User: The target is a predicted nucleic-acid-binding protein with a PIN domain, from Devosia.

Target sequence: MLGVDTNILVRFLADDDPVQTPLAIRLVGQEANHPYYVGLVVMAETYTVLTRVKKFPADRVISALRMVLRSDVFVVEDADIVREGLEDCERLGCGLADAIIARSHVARGCRATATFDIRAQRLDAMIAVEDCL

Starting nanobody, numbered sequentially: QVQLVESGGGLVQAGGSLRLSCAASGSTSSIYSMGWYRQAPGKQRDFLAVILRFGFTEYADSVKGRFTISRDNAKNTAYLQMNSLKVEDTAVYYCAAILFGNPDNKYWGQGTQVTVSS

Here is the predicted structure of the unmutated complex.
Amino acid sequence: MLGVDTNILVRFLADDDPVQTPLAIRLVGQEANHPYYVGLVVMAETYTVLTRVKKFPADRVISALRMVLRSDVFVVEDADIVREGLEDCERLGCGLADAIIARSHVARGCRATATFDIRAQRLDAMIAVEDCL
Amino acid sequence: QVQLVESGGGLVQAGGSLRLSCAASGSTSSIYSMGWYRQAPGKQRDFLAVILRFGFTEYADSVKGRFTISRDNAKNTAYLQMNSLKVEDTAVYYCAAILFGNPDNKYWGQGTQVTVSS
């Protein structure tokens, strides 16, 4: 099984590089390699790059990553955590990385995650550092 | 390995609307993107809109806000909704596709005429 890095997924999803995107398309189109593995870090980074660097609307990025989760082309690490994290992004306007952190920590038995990030605190399982002292 | 057939062209008055369809057949699971272009007499073929396999869209500045591309993957069909049409939108409209196996080359339809009258 072959994994794909964040830049592969970004080029393929966004068609944003005239040299690298055709190569990413050819790679993803090789059915003999299906499915490609996509880690949690890659999913979180892809969301961040597409929304903050490439400036795509969050609803478009959420929709695209949901299609990645449904596709036979890819297998995603902890897909249920990613799927629920995308729902958090849609409902709360938080980042996918923060949603994955919160949900993965709870899945490992954490009662919550302490953070300085005000926006991340929209997540139920994210709490202010001051509230833990 | 794919064939593209445009439909929905015709004569429309300025300010009107028209919806173009592009039906794909053949190796349609290999389609990475579908797009729309147009060519007025004596001019080069101009990019209008593209929709990628996973839903991202891009538009030419000249049609942003007036034209909307969409795709029905179950029907292997792309659509171009054209609103607030102007006389300068008169052209032959072409559908194009890029396939996973051959991303540097476009497959083209035969085109459909759109004529906007004042």
């Amino acid at each position: 099984m072959l994994g794909v890095d964040t830049n592969i997924l970004v080029r393929f999803l966004a068609d944003d590089d005239p040299v690298q995107t055709p190569l990413a398309i050819r790679l993803v189109g090789q059915e003999a390699n299906h499915p490609y593995y996509v880690g949690l870090v890659v999913m979180a980074e892809t969301y961040t790059v597409l929304t903050r660097v490439k400036k795509f609307p969050a609803d478009r990025v959420i929709s695209a990553l949901r299609m990645v989760l449904r596709s036979d082309v890819f297998v995603v690490e902890d897909a249920d955590i990613v799927r629920e994290g995308l729902e958090d992004c849609e409902r709360l306007g938080c980042g996918l990385a923060d949603a994955i952190i919160a949900r993965s920590h709870v899945a490992r038995g954490c009662r919550a995650t302490a953070t300085f990030d005000i926006r991340a605190q929209r997540l139920d399982a994210m709490i202010a550092v001051e509230d833990c002292l | 390995q794919v064939q593209l057939v445009e439909s929905g062209g015709g004569l429309v008055q300025a300010g009107g609307s028209l919806r173009l369809s592009c039906a794909a057949s053949g190796s349609t699971s290999s389609i990475y993107s579908m797009g729309w272009y147009r060519q007025a007499p004596g001019k080069q073929r101009d990019f209008l809109a593209v929709i990628l396999r996973f839903g991202f869209t891009e538009y030419a500045d000249s049609v942003k806000g007036r034209f909307t591309i969409s795709r029905d993957n179950a029907k292997n069909t792309a659509y171009l909704q054209m609103n607030s049409l102007k006389v300068e939108d008169t052209a032959v409209y072409y559908c194009a596709a890029i396939l996973f196996g051959n991303p540097d080359n476009k497959y083209w339809g035969q085109g459909t005429q759109v004529t906007v009258s004042s």

Model: The structures and binding changes for all variants are computed predictions, not measurements.

User: What does Tyr32Asp do in the binder's CDR1?

Model: Tyr32 hydrogen-bonds to the backbone of target Phe12 and rests against that residue and Ile25. With aspartate, computed binding drops sharply. The variant has no reliable pose, so the reason is an inference: a short, charged side chain probably cannot cover this nonpolar patch.

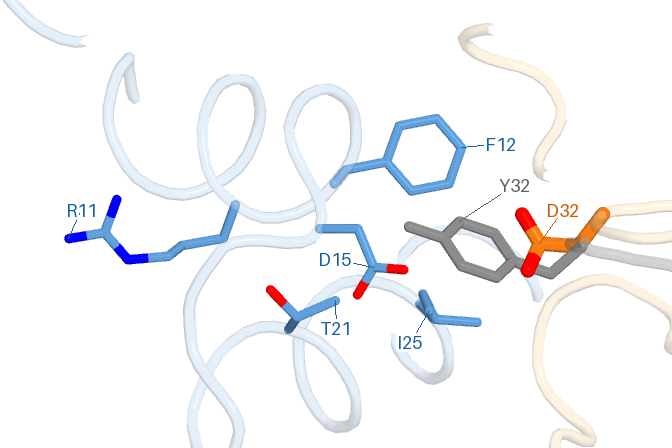
Tyr32Asp, with the old side chain in gray, the new one in orange, and target residues including Phe12 and Ile25 in blue. Each close-up shows one of several predicted models, with close polar atoms joined by dashes; a bond that most other predictions lack is treated as absent in the text.

User: And Tyr32Asn, at the same spot against target Phe12 and Ile25?

Model: Predicted binding is far weaker than for the starting design, again without a dependable pose. Asparagine is neutral, which suggests that losing the tyrosine matters more than adding a charge.

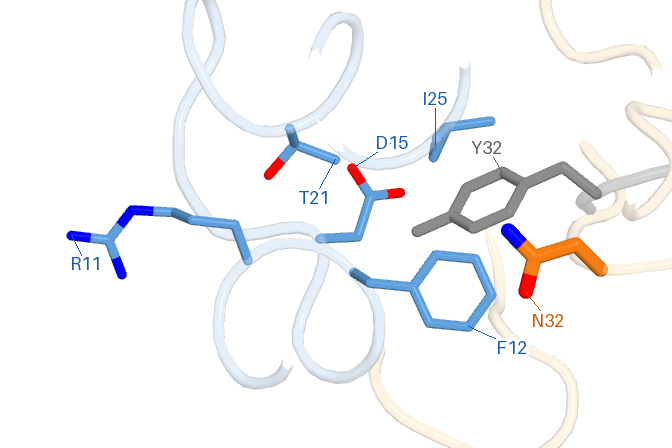
Tyr32Asn near target Phe12, Asp15 and Ile25.

User: What about Phe56Thr in CDR2?

Model: The binder's Phe56 sits in a pocket formed by target Leu13, Ala14, Leu50, Phe56, Arg60, Val61 and Ala64. The edit is predicted to be very harmful. The binder cannot be placed with confidence, plausibly because threonine is too small and polar for this mostly hydrophobic pocket. The starting design remains the running best.

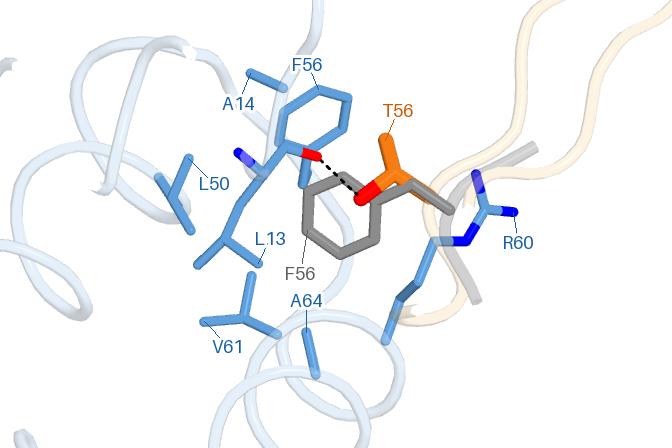
Binder Phe56Thr among target Leu13, Leu50, Phe56 and Val61.

User: How does Phe100Met in CDR3 fare?

Model: Phe100 lies against target Phe12, Ile25 and Gly29. Computed binding goes up greatly, and this variant becomes the running best. Methionine touches the same residues, while binder Arg53 now reaches target Phe12 and binder Phe54 reaches target Ala64. A flexible nonpolar chain may let the neighbouring loop settle better than a rigid ring does.

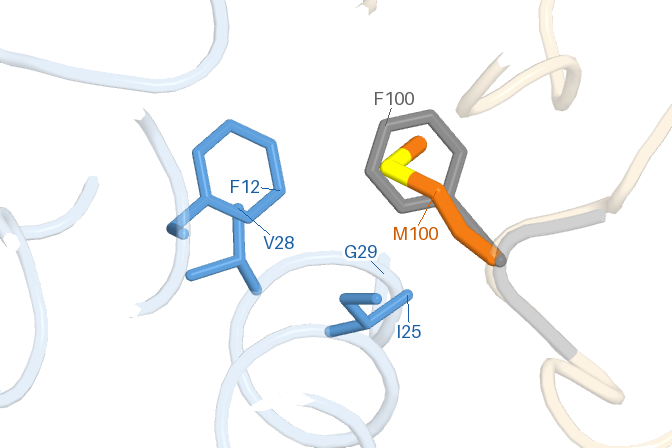
Phe100Met beside target Phe12, Ile25, Val28 and Gly29.

User: With Met100 carried forward, what does Tyr32Arg do?

Model: Here Tyr32 touches target Asp15 as well as Phe12 and Ile25, and retains its backbone hydrogen bond. Arginine makes predicted binding much weaker, and no trustworthy pose emerges. Length and a charge opposite to that of Asp15 apparently cannot replace the flat ring and its hydroxyl.

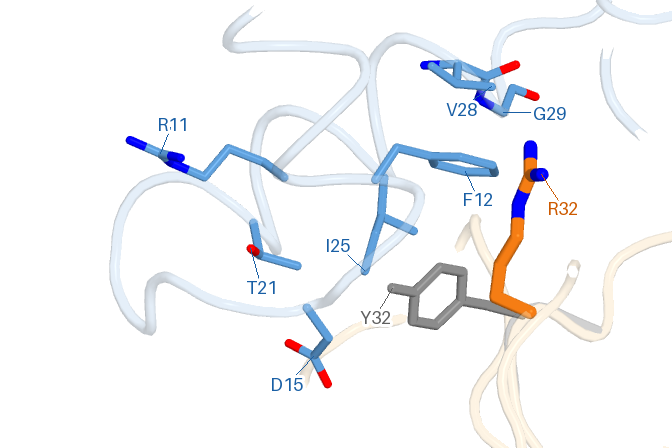
Tyr32Arg laid onto the earlier design's pose, near target Phe12, Asp15 and Ile25.

User: What happens with Phe54Ala in CDR2?

Model: Phe54 nestles among target Phe12, Leu13, Ala64, Met67, Val68, Ser71 and Phe74. Computed binding goes down. Alanine reaches only Leu13 and Ala64 there. Binder Phe56 also trades target Leu50 for Leu13, and binder Met100 loses target Gly29. The likely cost is a hydrophobic hollow left largely empty.

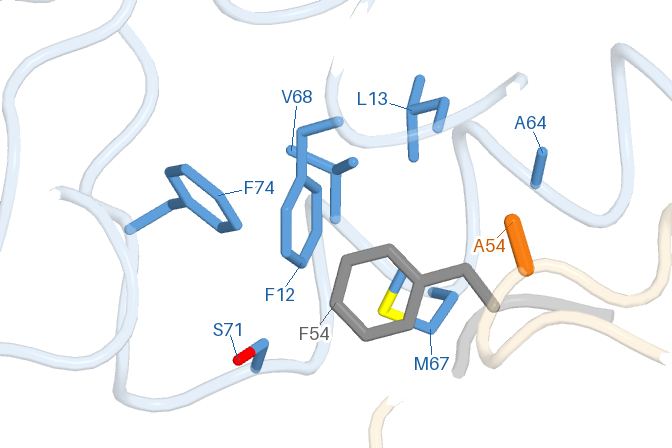
Phe54Ala among target Leu13, Ala64, Met67, Val68 and Phe74.

User: And Phe56Trp?

Model: In the running best, binder Phe56 contacts target Ala14, Leu50, Phe56, Arg60, Val61 and Ala64. Tryptophan is predicted to be strongly harmful. It keeps only target Phe56, Arg60 and Val61, and binder Arg53 comes away from target Phe12. The larger ring probably cannot seat fully, so being aromatic seems insufficient.

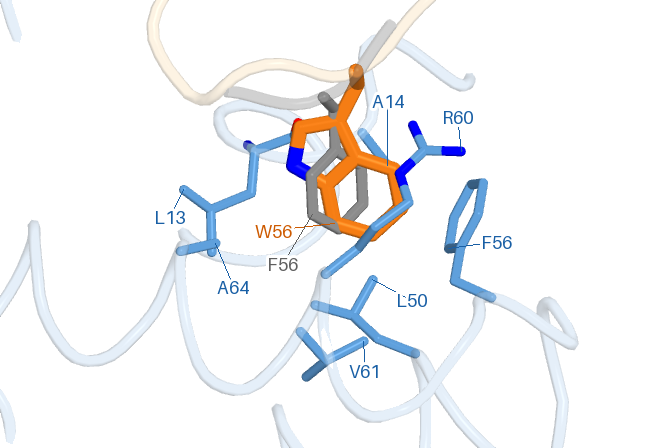
Binder Phe56Trp with target Leu50, Phe56, Arg60 and Val61.

User: What does Leu52Gly do in CDR2?

Model: Leu52 leans on target Ala14 and Asp15. Computed binding falls steeply with glycine, and the binder's placement becomes uncertain. Removing the side chain may both leave a gap and loosen the loop that carries binder Phe54 and Phe56.

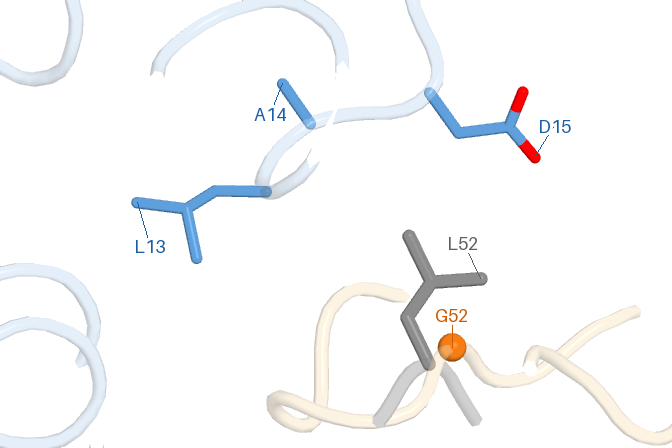
Leu52Gly next to target Leu13, Ala14 and Asp15.

User: How about Glu58Lys, further along CDR2?

Model: Glu58 makes no consistent contact with the target. Predicted binding is stronger with lysine, so Lys58 joins Met100 in the running best. It forms a salt bridge with target Asp15 and a hydrogen bond to that residue's backbone, although binder Met100 loses target Ile25. Reversing the charge probably turns a mild repulsion into an attraction.

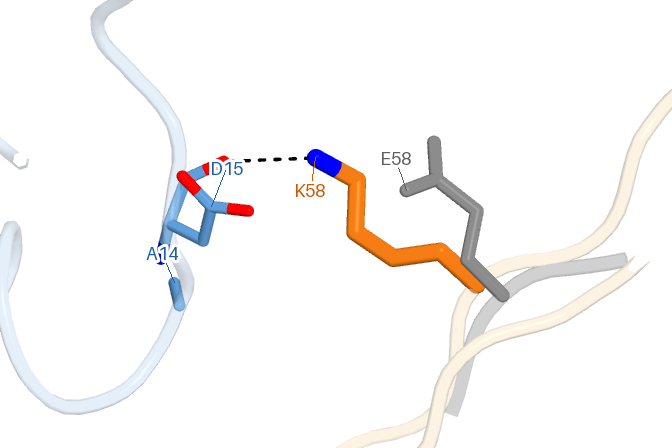
Glu58Lys beside target Ala14 and Asp15.

User: On that design, what does Leu52Met do?

Model: Leu52 still touches target Ala14 and Asp15. Computed binding is about the same, and the running best keeps leucine. Methionine holds only the Asp15 contact, while binder Phe56 gains target Leu13 and binder Met100 gains target Val28. Taken with the glycine result, this suggests that nonpolar bulk matters here more than exact shape.

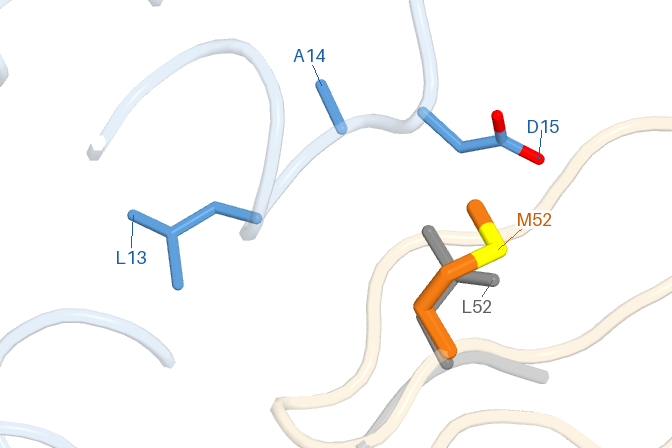
Leu52Met next to target Leu13, Ala14 and Asp15.

User: What about Phe56Asp?

Model: Binder Phe56 occupies its pocket, bordered by target Arg60. With aspartate, predicted binding is far weaker. The new residue forms a salt bridge with Arg60 but otherwise touches only target Phe56. Binder Tyr32 gains target Asp15, while binder Arg53 and Phe54 lose target Phe12 and Val68, respectively. A charge pair apparently cannot repay the loss of a buried ring.

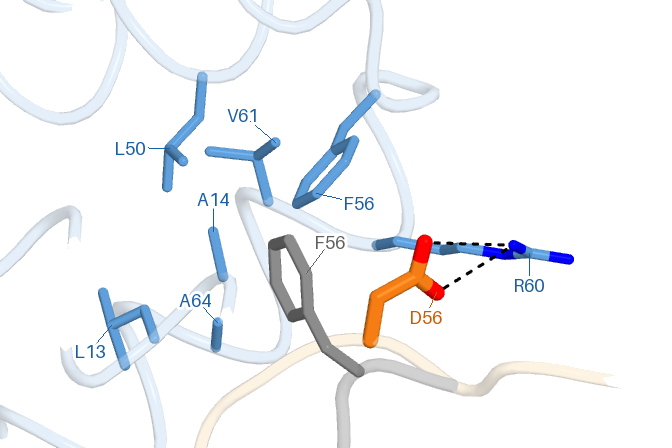
Binder Phe56Asp with target Leu50, Phe56, Arg60 and Val61.

User: How does Gly55Arg fare?

Model: Gly55, between the two CDR2 phenylalanines, only grazes target Met67. The edit is predicted to be harmful. Arginine likewise just brushes Met67. Binder Phe54 loses target Ser71, though binder Met100 picks up target Ile25 and Val28. A side chain here may strain a turn that suits glycine.

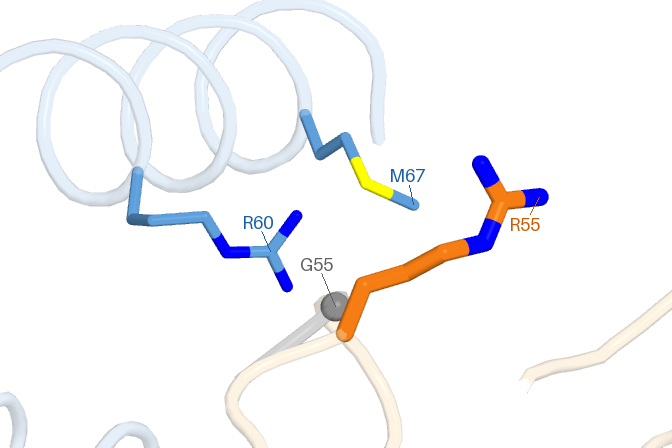
Gly55Arg near target Arg60 and Met67.

User: And Gly55Leu, replacing the same glycine at the edge of target Met67?

Model: Computed binding goes down here too. Yet leucine makes fuller contact with Met67, binder Lys58 adds a hydrogen bond to the backbone of target Ala14, and binder Met100 regains target Ile25. These contacts do not explain the decline. Since both a charged and a nonpolar replacement fare worse, glycine's backbone freedom may be what counts.

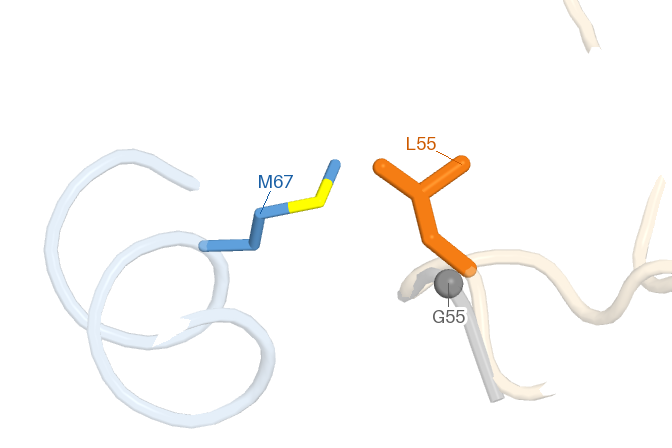
Gly55Leu beside target Met67.

User: What happens with Phe56Gln?

Model: The binder's ring spans the pocket from target Ala14 and Leu50 to Val61 and Ala64. Glutamine brings a large fall in computed binding. It touches only target Phe56, and binder Arg53 and Phe54 part from target Phe12 and Ser71, respectively. Alongside threonine, tryptophan and aspartate, it points to a pocket that selects for both size and nonpolar character.

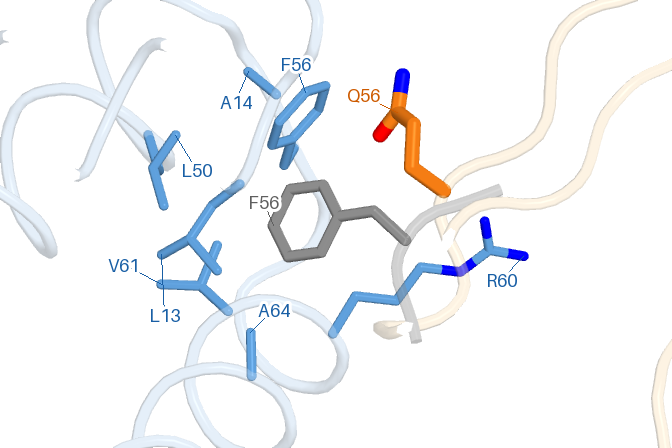
Binder Phe56Gln among target Ala14, Leu50, Phe56 and Ala64.

User: What does Arg53Leu do in CDR2?

Model: Arg53 rests against target Phe12. The edit is predicted to be harmless but brings no gain, so arginine stays. Leucine only skims target Phe12 and Met67. Binder Lys58 gains a hydrogen bond to the backbone of target Ala14, binder Met100 gains target Val28, and binder Phe54 loses target Ser71. These shifts may offset one another, or the arginine may contribute little.

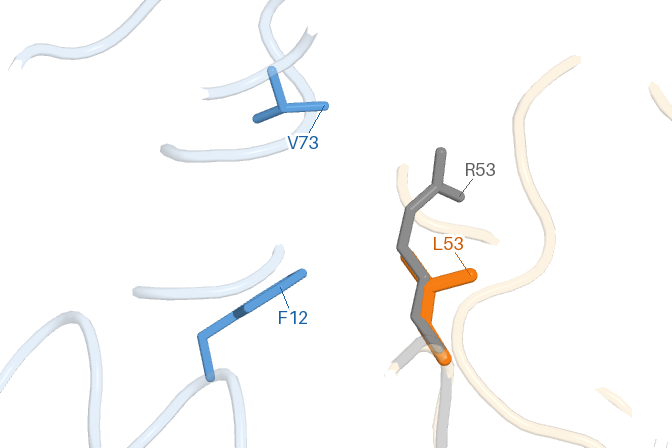
Arg53Leu near target Phe12 and Val73.

User: And Thr57Tyr in the same loop?

Model: In the running best, Thr57 has only a glancing contact with target Arg60. Predicted binding is essentially unchanged, and the edit is not carried forward. Tyrosine lies along Arg60 and hydrogen-bonds to it, but these contacts bring no evident benefit, perhaps because water competes for the arginine.

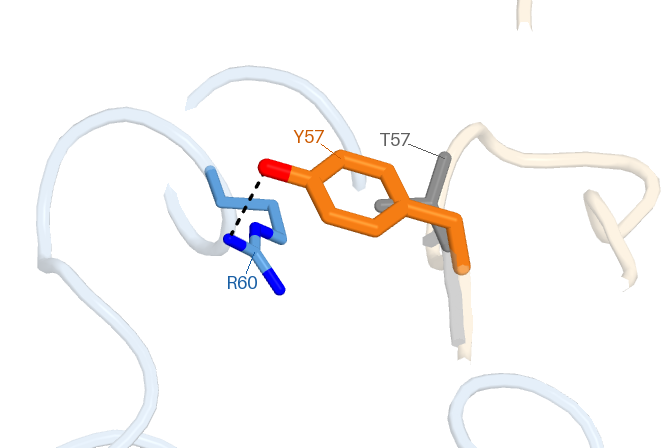
Thr57Tyr beside target Arg60.

User: Which design is best overall, and what does this target want from a binder?

Model: The best is Phe100Met/Glu58Lys, with a confidently modelled interface and far stronger predicted binding than the starting nanobody.

Its sequence: QVQLVESGGGLVQAGGSLRLSCAASGSTSSIYSMGWYRQAPGKQRDFLAVILRFGFTKYADSVKGRFTISRDNAKNTAYLQMNSLKVEDTAVYYCAAILMGNPDNKYWGQGTQVTVSS

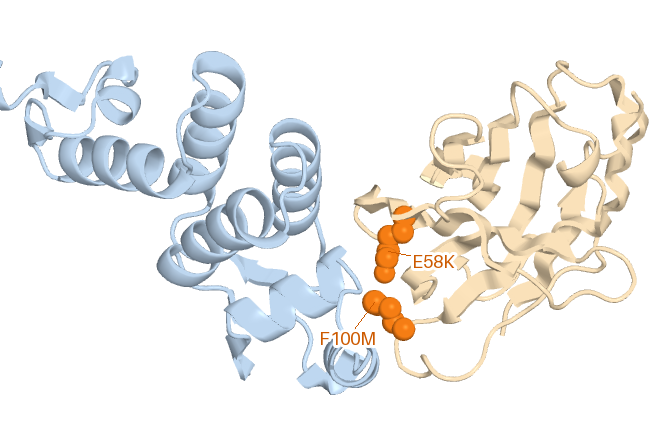
The whole final complex, with the target in pale blue, the binder in pale orange, and the Phe100Met/Glu58Lys side chains as orange spheres.

The predictions favor an interface carried by well-fitted aromatic residues on the binder. Tyr32 covers target Phe12 and Ile25 and hydrogen-bonds to the target backbone, Phe54 fills the hollow by target Met67, Val68 and Phe74, and binder Phe56 fits the pocket by target Leu50 and Val61.

Around that core, they favor flexible, nonpolar methionine over phenylalanine at binder position 100, a positive lysine at 58 facing target Asp15, a medium-sized nonpolar residue such as leucine or methionine at 52, and glycine at 55. Positions 53 and 57 each tolerate the one replacement tried. Binder Pro103 sits against target Pro22, Ile25 and Arg26, and binder Asp104 forms a salt bridge with that arginine, but no variant tests their importance.

The predictions argue against swapping the binder's rings at 32 or 56 for polar or charged side chains, enlarging 56 to tryptophan, stripping the side chains at 52 or 54, and adding bulk at 55. They also show that added contacts alone need not raise computed binding, as leucine at 55 and tyrosine at 57 illustrate.